# Side-chain swaps in an antibody against a LuxR family regulator

The target is a regulatory LuxR family protein from Actinomycetes, possibly a single domain of it.

Target sequence: MRRLGIRDRHWTAVPGKPVSGWNSLTHTEQAIAELVAQGLNNKQVAGRMYLSPHTVAHHLRQAFRKLSIASRVELTRIVIERT

Starting antibody Fv, with heavy (HC) and light (LC) chains each numbered sequentially: VH: EVKLVESGGGLVKPGGSLKLSCAASGFNIHLHSMSWVRQTADKRLEWVASILASGLKMYSGSVKGRFTISRDIARNILYLQMSSLRSEDTAMYYCARQALRNFYFDYWGQGTLVTVSA VL: DVVVTQTPLSLPVSLGDQASISCRSSQSLLSSNGNTYLEWYLQKPGQSPKLLIYKVSNRASGVPDRFSGSGSGTDFTLKISRVEAEDLGVYYCFQNNGQSQTFGGGTKLEIK

This is the structural model for those sequences.
Amino acid sequence: MRRLGIRDRHWTAVPGKPVSGWNSLTHTEQAIAELVAQGLNNKQVAGRMYLSPHTVAHHLRQAFRKLSIASRVELTRIVIERT
Amino acid sequence: EVKLVESGGGLVKPGGSLKLSCAASGFNIHLHSMSWVRQTADKRLEWVASILASGLKMYSGSVKGRFTISRDIARNILYLQMSSLRSEDTAMYYCARQALRNFYFDYWGQGTLVTVSA
Amino acid sequence: DVVVTQTPLSLPVSLGDQASISCRSSQSLLSSNGNTYLEWYLQKPGQSPKLLIYKVSNRASGVPDRFSGSGSGTDFTLKISRVEAEDLGVYYCFQNNGQSQTFGGGTKLEIK
Repeated sequence: MRRLGIRDRHWTAVPGKPVSGWNSLTHTEQAIAELVAQGLNNKQVAGRMYLSPHTVAHHLRQAFRKLSIASRVELTRIVIERT
Repeated sequence: EVKLVESGGGLVKPGGSLKLSCAASGFNIHLHSMSWVRQTADKRLEWVASILASGLKMYSGSVKGRFTISRDIARNILYLQMSSLRSEDTAMYYCARQALRNFYFDYWGQGTLVTVSA
Repeated sequence: DVVVTQTPLSLPVSLGDQASISCRSSQSLLSSNGNTYLEWYLQKPGQSPKLLIYKVSNRASGVPDRFSGSGSGTDFTLKISRVEAEDLGVYYCFQNNGQSQTFGGGTKLEIK
């Protein structure tokens, strides 16, 4: 069973090197994650951002891969604990 | 300590423009949802606009298309650009921070007064 | 648009009285995650609003336990079991459903 966890929040000043956690997400992924943390479902997020629910689901899958997580509960924790 | 200081209020004629600033200290503005909330003379409170940590912007129906919320992350300043001002925009404008957990307004500035009058 | 309606608009009391303030929303405030983001704020004269209650019934830090919030769905209540002089001011309920954010019209708590 693969270990799921929050990536190290350490980042570098060198351009092009990956950052971890919240800062590894695109602005669109961050916006979706914030709305999910506030309790919106994919349809509500899609309406708020002028996207389709399919597009929202795609961005959520990308966020899950980048963060090495599998659930909306885990995503919410990352949003709440971003510092 | 967390501190929010609004500025840029004043007297402006209908149809005019004004830019409000909120200087933040004690936290990083890019990590929080930040909001403008206004209070009219009758003491009614109205949410005006928010910008999420992601940069997503939200506006009340009363100001959408006329006001723009923005921020300068490097200087830790929140802005409200107001255009096409009307007499009903006359209010005390507060800058407020949303908490990371539970999303309530945990810190407010002291406000800056905007008066729209001929 | 979500509308929240506070009653009463003015609430004259004697010190030591119980006070009760109602907030009703035009639609359910229950979020898909099971939370209800309904808050109560107090604004004392000359001050900015301050949080009293969040998520219906949770007291903010430093708020005395004579303040209690209750309700669900569309109907919410703030109670003050024994009003003290420092409780005077204007009380606002506030909802945030992620798409809109709305204050109630306010309730002025004042000495009769």

Every structure and binding outcome here comes from computation, and none has been measured.

## The loops facing target Q38 and I80

Q: Consider LC Y37->F. Does it raise, lower or preserve predicted binding?

A: It lowers it sharply. LC Y37, in CDR-L1, only grazes target A37 and Q38, yet without its hydroxyl no reliable pose emerges. The position may need a polar group, though such faint contacts do not explain so large a drop.

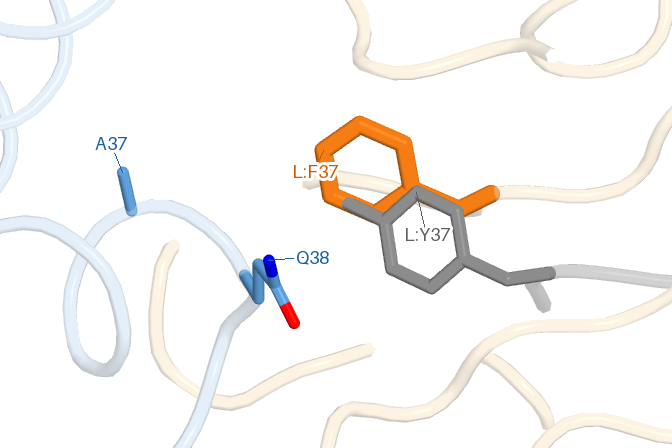
LC Y37->F beside target A37 and Q38, with the old side chain gray, the new one orange and target residues blue. Here and below, any dashes link polar atoms that lie close in one sampled model; the text goes by what most predictions agree on, which may be fewer bonds.

Q: Is any binding benefit expected from HC R101->Y / LC N33->P?

A: None, the pair is a severe predicted liability. HC R101 in CDR-H3 rests against target I80, and LC N33 in CDR-L1 against target G39. The variant has no dependable pose. Proline could distort its loop, but either swap might be responsible.

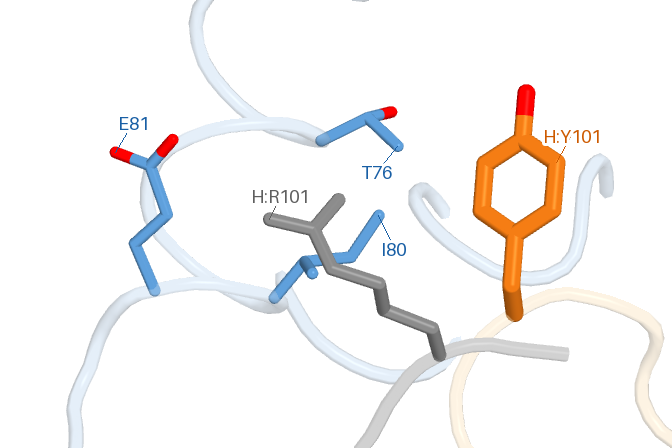
HC R101->Y near target T76, I80 and E81.

Q: Could HC R101->G boost predicted binding?

A: No, it likely reduces binding greatly. Glycine removes the side chain that lies against target I80, and the complex cannot be placed with confidence. Lost packing or a more flexible CDR-H3 could account for this.

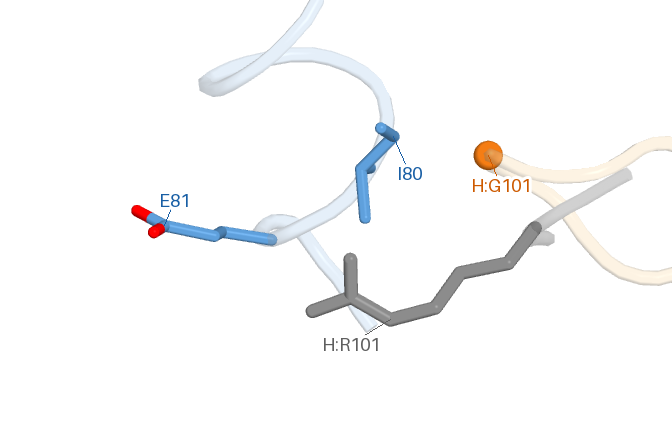
HC R101->G near target I80 and E81.

Q: Imagine a variant differing only by HC Y59->Q / LC G98->Y. How would its predicted affinity compare?

A: It is far lower. HC Y59 in CDR-H2 has no lasting target contact, while LC G98 in CDR-L3 brushes target Q38, L40 and R48. No convincing pose remains. A ring may crowd the space around that glycine, although the swaps are not tested separately.

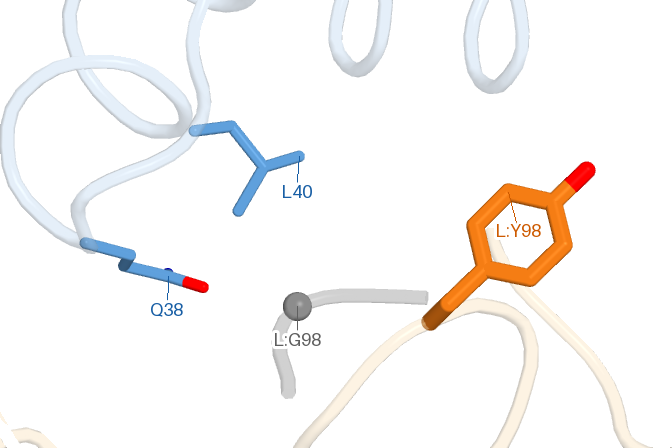
LC G98->Y laid onto the earlier design's pose, with target Q38 and L40.

Q: What does LC Y37->N do to the modelled strength of the complex?

A: It strengthens it, and this variant becomes the best design so far. Where tyrosine made only glancing contact, asparagine hydrogen-bonds to the backbone of target Q38. Given the phenylalanine result, a well-placed polar group seems more useful here than a ring.

Elsewhere, the LC N96 backbone gains a hydrogen bond to target R48, HC K64 settles against target Y50, and HC L100 meets target T83. HC L56 loses contact with target L35, and LC S32 gives up a hydrogen bond to the target G39 backbone.

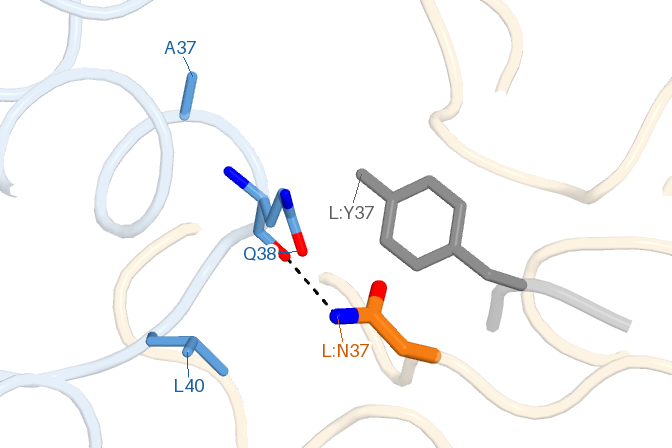
LC Y37->N with target A37, Q38 and L40.

## CDR-H2 and the target helix around E34

Q: Can the HC L52->R / HC A53->M variant out-bind the best design so far in the model?

A: No, it falls far short. HC L52 nestles against target A31, E34 and L35, and the HC A53 backbone hydrogen-bonds to target E34. The variant yields no trustworthy pose. Arginine might seem a natural partner for glutamate, but two longer side chains may overfill this close-fitting spot.

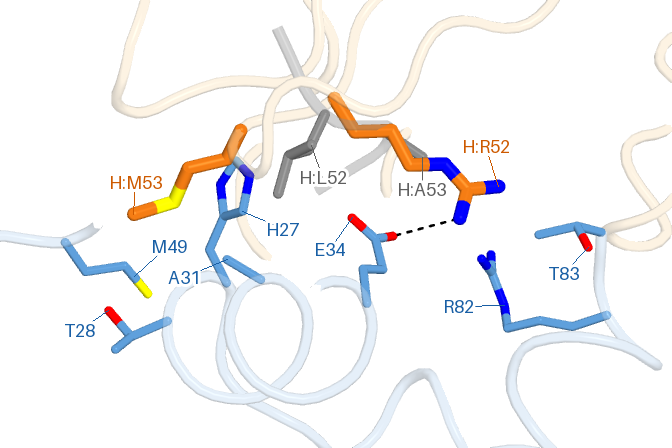
HC L52->R / HC A53->M with target H27, A31, E34 and M49 among the residues drawn.

Q: Consider HC L56->Y / LC L30->S. Does predicted binding rise, fall or hold?

A: It rises, and both swaps are carried forward with LC N37. HC Y56 lies against target A31 and M49, as leucine did, and its ring may cover that nonpolar patch better. LC position 30, in CDR-L1, makes no persistent contact before or after. Neither swap can claim the gain alone.

LC Q99 also picks up contact with target Y50. Meanwhile, backbone hydrogen bonds from HC L31 to target R82 and from HC S54 to target H27 disappear, as does the HC S54 contact with target A31.

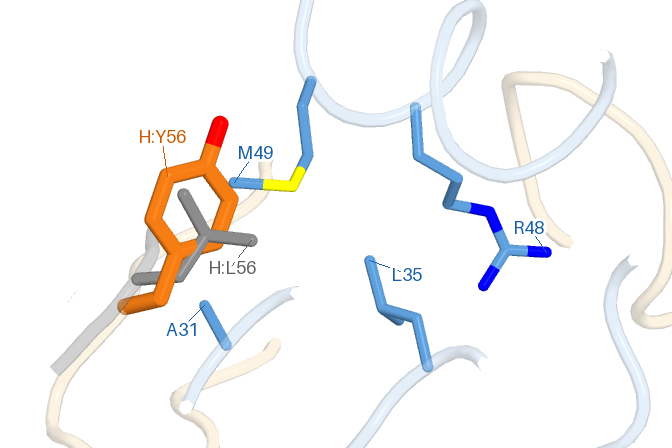
HC L56->Y with target A31, L35, R48 and M49.

Q: Does HC S54->V bring any predicted benefit?

A: No, it carries a heavy predicted cost. HC S54 touches target Q30 and hydrogen-bonds to target E34 through both hydroxyl and backbone. Valine contacts target Q30 and A31 but makes neither bond, which probably explains much of the loss.

Farther away, hydrogen bonds from LC N35 to target G39 and from LC N96 to target Q38 also vanish, while HC R101 gains packing against target I80.

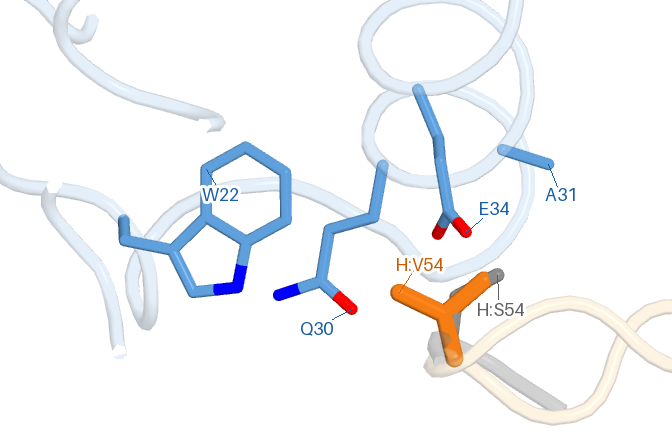
HC S54->V with target W22, Q30, A31 and E34.

Q: Could HC L52->I improve binding in the model?

A: No, predicted binding drops steeply. Isoleucine keeps the contacts with target A31 and E34 but misses target L35, and LC N96 loses its hydrogen bond to target Q38. Isoleucine is leucine's size but branches nearer the backbone, so shape appears to matter as well as hydrophobicity.

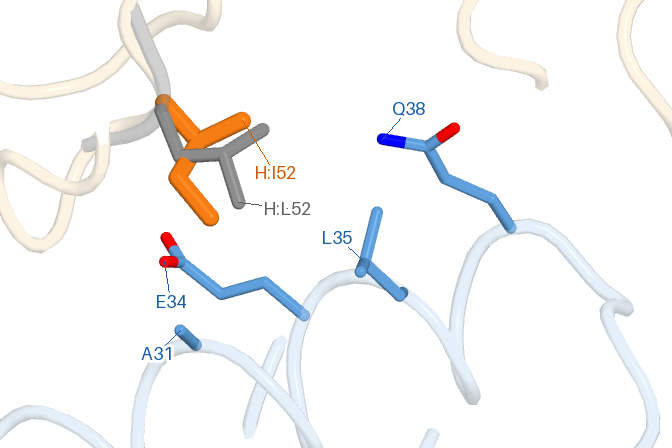
HC L52->I with target A31, E34, L35 and Q38.

## The heavy-chain loops near target I80 and E34

Q: Imagine the best design so far with only HC R101->S. How would its computed affinity compare?

A: It is roughly unchanged, and the swap is not kept. Arginine by now only skims target I80, whereas serine sits against it, and the HC S54 backbone regains its bond to target H27. A long, charged side chain seems unnecessary here. Serine may restrain the loop better than glycine, though glycine was tried in an earlier design.

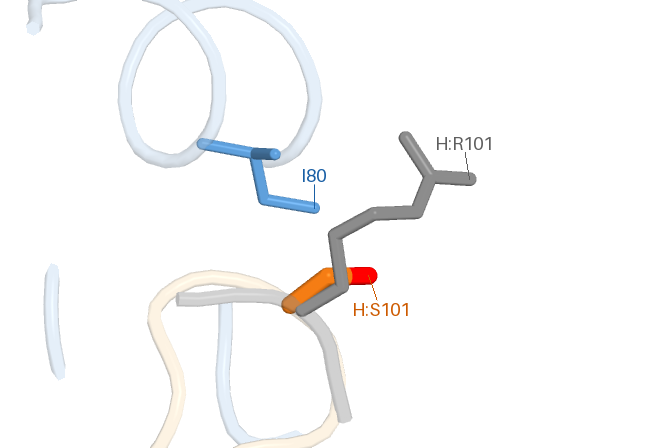
HC R101->S beside target I80.

Q: What does HC S54->Y do to the predicted strength of the complex?

A: It weakens it drastically. Serine's contact with target Q30 and its bonds to target E34 give way to an uncertain pose. Tyrosine also has a hydroxyl, but presumably holds it too far out, on a ring too bulky for the site.

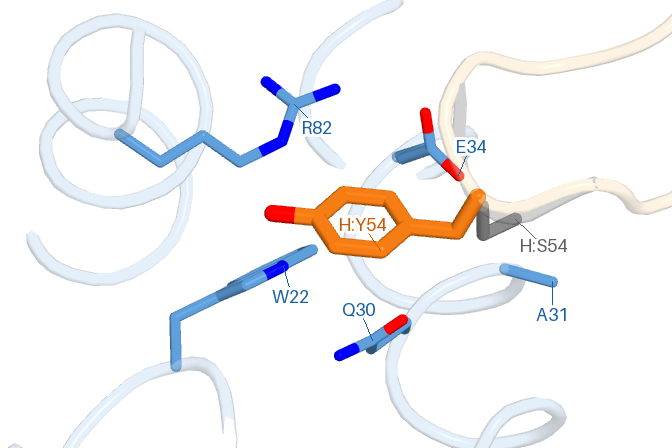
HC S54->Y laid onto the earlier design's pose, with target W22, Q30, A31, E34 and R82.

Q: Is HC S54->Y / LC N33->S predicted to out-bind the best design so far?

A: No, it trails by a wide margin. Beforehand, HC S54 engages target E34 and the LC N33 backbone hydrogen-bonds to target R72. Afterwards there is no credible pose. The tyrosine does this by itself, so we learn only that LC S33 does not rescue it.

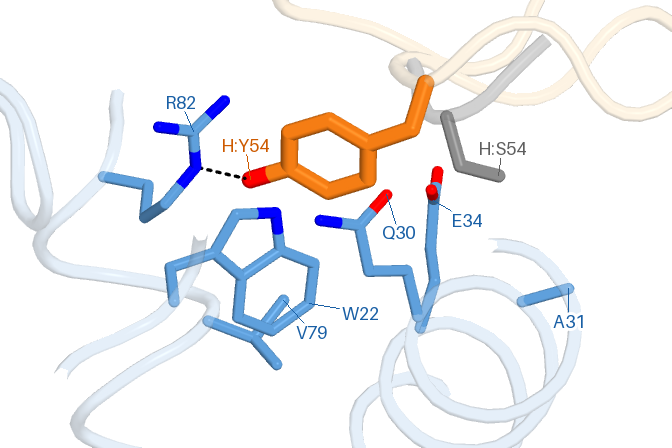
HC S54->Y with target W22, Q30, A31, E34, V79 and R82.

Q: Consider HC F103->Y / LC N97->T. Which way does predicted binding move, if at all?

A: It goes down. In CDR-H3, tyrosine retains phenylalanine's packing against target A37 and Q38. In CDR-L3, threonine still touches target Q44 but lacks asparagine's hydrogen bond to it. LC N35 also loses its backbone bond to target G39, while HC S54 gains one to target H27. The missing bonds are a plausible cause, but the added tyrosine hydroxyl could contribute.

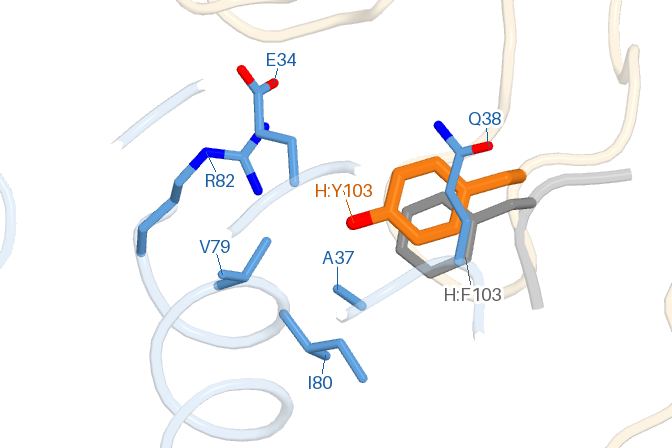
HC F103->Y with target E34, A37, Q38, V79, I80 and R82.

## The light-chain loops near target Q44 and R48

Q: Is there any computed binding benefit from LC S31->P / LC G98->A?

A: There is neither benefit nor harm, and the pair is set aside. LC S31 in CDR-L1 lightly touches target G39, N41 and Q44, while proline fits against the latter two. LC A98 preserves glycine's backbone bond to target R48, and LC Q99 adds a hydrogen bond to target Y50. There is apparently room for a methyl group at LC position 98.

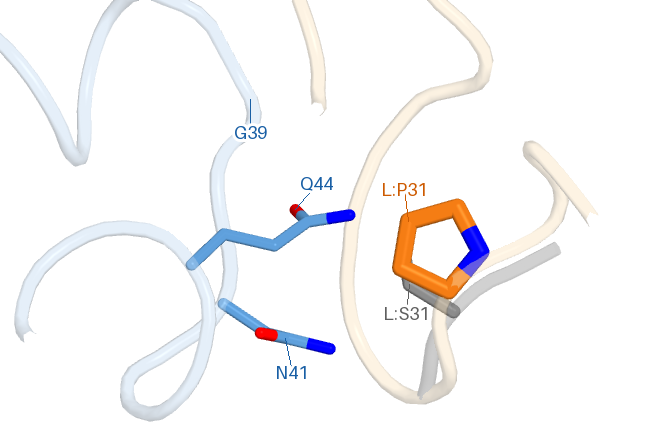
LC S31->P with target G39, N41 and Q44.

Q: Could LC Q101->E boost the predicted affinity?

A: No, binding likely stays level, so glutamine remains. This CDR-L3 residue hardly reaches target R48, whereas glutamate forms a salt bridge with it. The cost of stripping water from the charges may cancel their attraction.

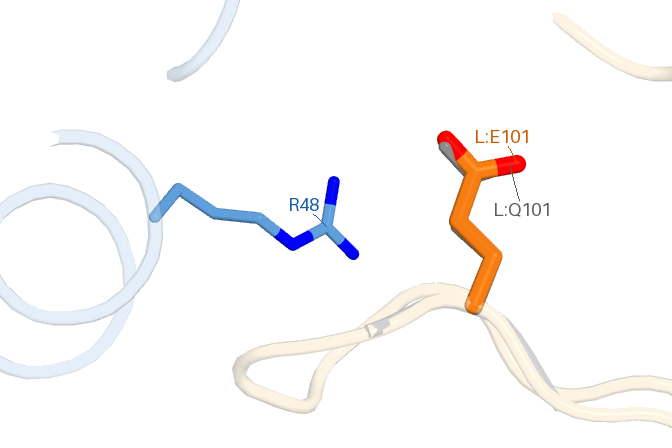
LC Q101->E beside target R48.

## CDR-H2 beside target A31

Q: Imagine changing only HC S54->N. How would the modelled affinity compare?

A: It is much lower. Serine fits against target Q30 and bonds to target E34, but asparagine leaves no well-defined pose. Alongside valine and tyrosine, this suggests the site needs both small size and a hydrogen-bond donor close to the backbone.

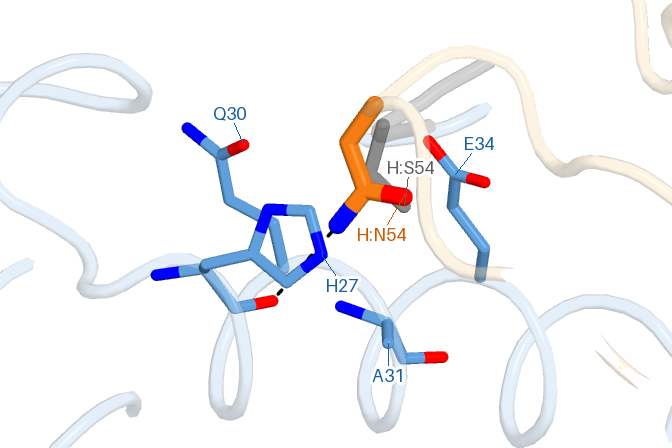
HC S54->N with target H27, Q30, A31 and E34.

Q: What does HC L52->W / HC Y56->W do to the computed strength of the complex?

A: It weakens it severely. HC L52 covers target A31, E34 and L35, and HC Y56 covers target A31 and M49. With two tryptophans, no pose can be relied on. Crowding around their shared neighbour, target A31, is plausible, though neither swap is isolated.

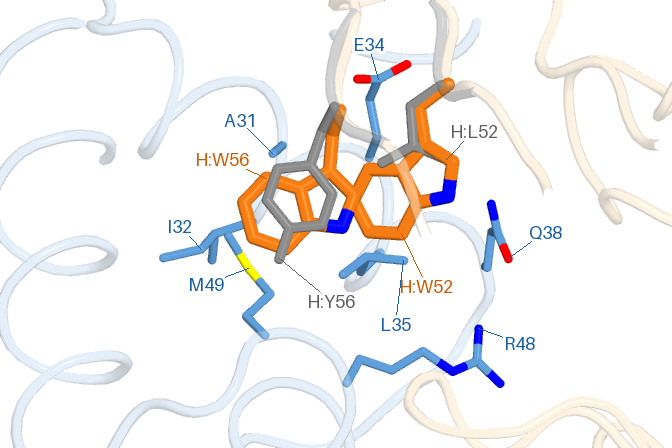
HC L52->W / HC Y56->W laid onto the earlier design's pose, with target A31, E34, L35 and M49 among the residues drawn.

## The whole interface

The best design overall carries HC L56->Y / LC L30->S / LC Y37->N. It is predicted to bind far better than the starting antibody, with a confidently modelled interface.

Final sequence: VH: EVKLVESGGGLVKPGGSLKLSCAASGFNIHLHSMSWVRQTADKRLEWVASILASGYKMYSGSVKGRFTISRDIARNILYLQMSSLRSEDTAMYYCARQALRNFYFDYWGQGTLVTVSA VL: DVVVTQTPLSLPVSLGDQASISCRSSQSLSSSNGNTNLEWYLQKPGQSPKLLIYKVSNRASGVPDRFSGSGSGTDFTLKISRVEAEDLGVYYCFQNNGQSQTFGGGTKLEIK

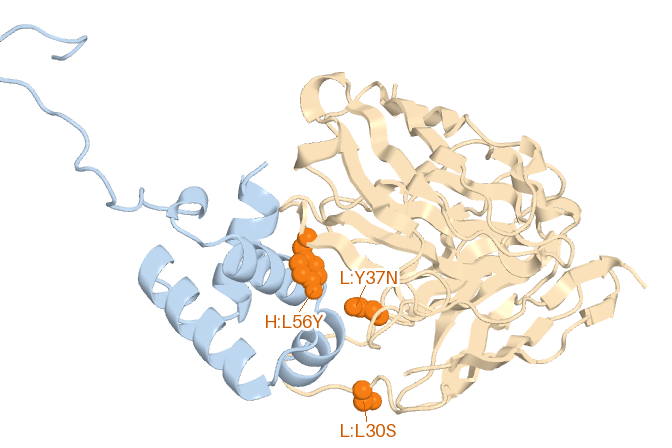
The final complex, with the target pale blue, the binder pale orange and side chains that differ from the start as orange spheres.

Along the target helix bearing E34, the predictions favor a close steric fit. They prefer leucine at HC 52, reaching target L35, and serine at HC 54, bonding to target E34 alongside the HC A53 backbone. HC Y56 covers target A31 and M49, though its benefit is seen only together with LC S30. HC F103 supplies a ring against target A37 and Q38.

On the light chain, the predictions favor polar contacts. LC N37, the only swap shown to help by itself, bonds to the target Q38 backbone. LC N35 pairs with the target G39 backbone, LC N96 bonds to target Q38 and R48, and LC N97 bonds to target Q44. The backbones of LC G98 and Q99 also hold target R48.

The predictions argue against larger side chains at HC 54, isoleucine at HC 52, paired bulky swaps in CDR-H2, phenylalanine at LC 37 and glycine at HC 101. They tolerate HC S101, LC E101 and LC P31 with A98, but these add contacts without improving predicted binding.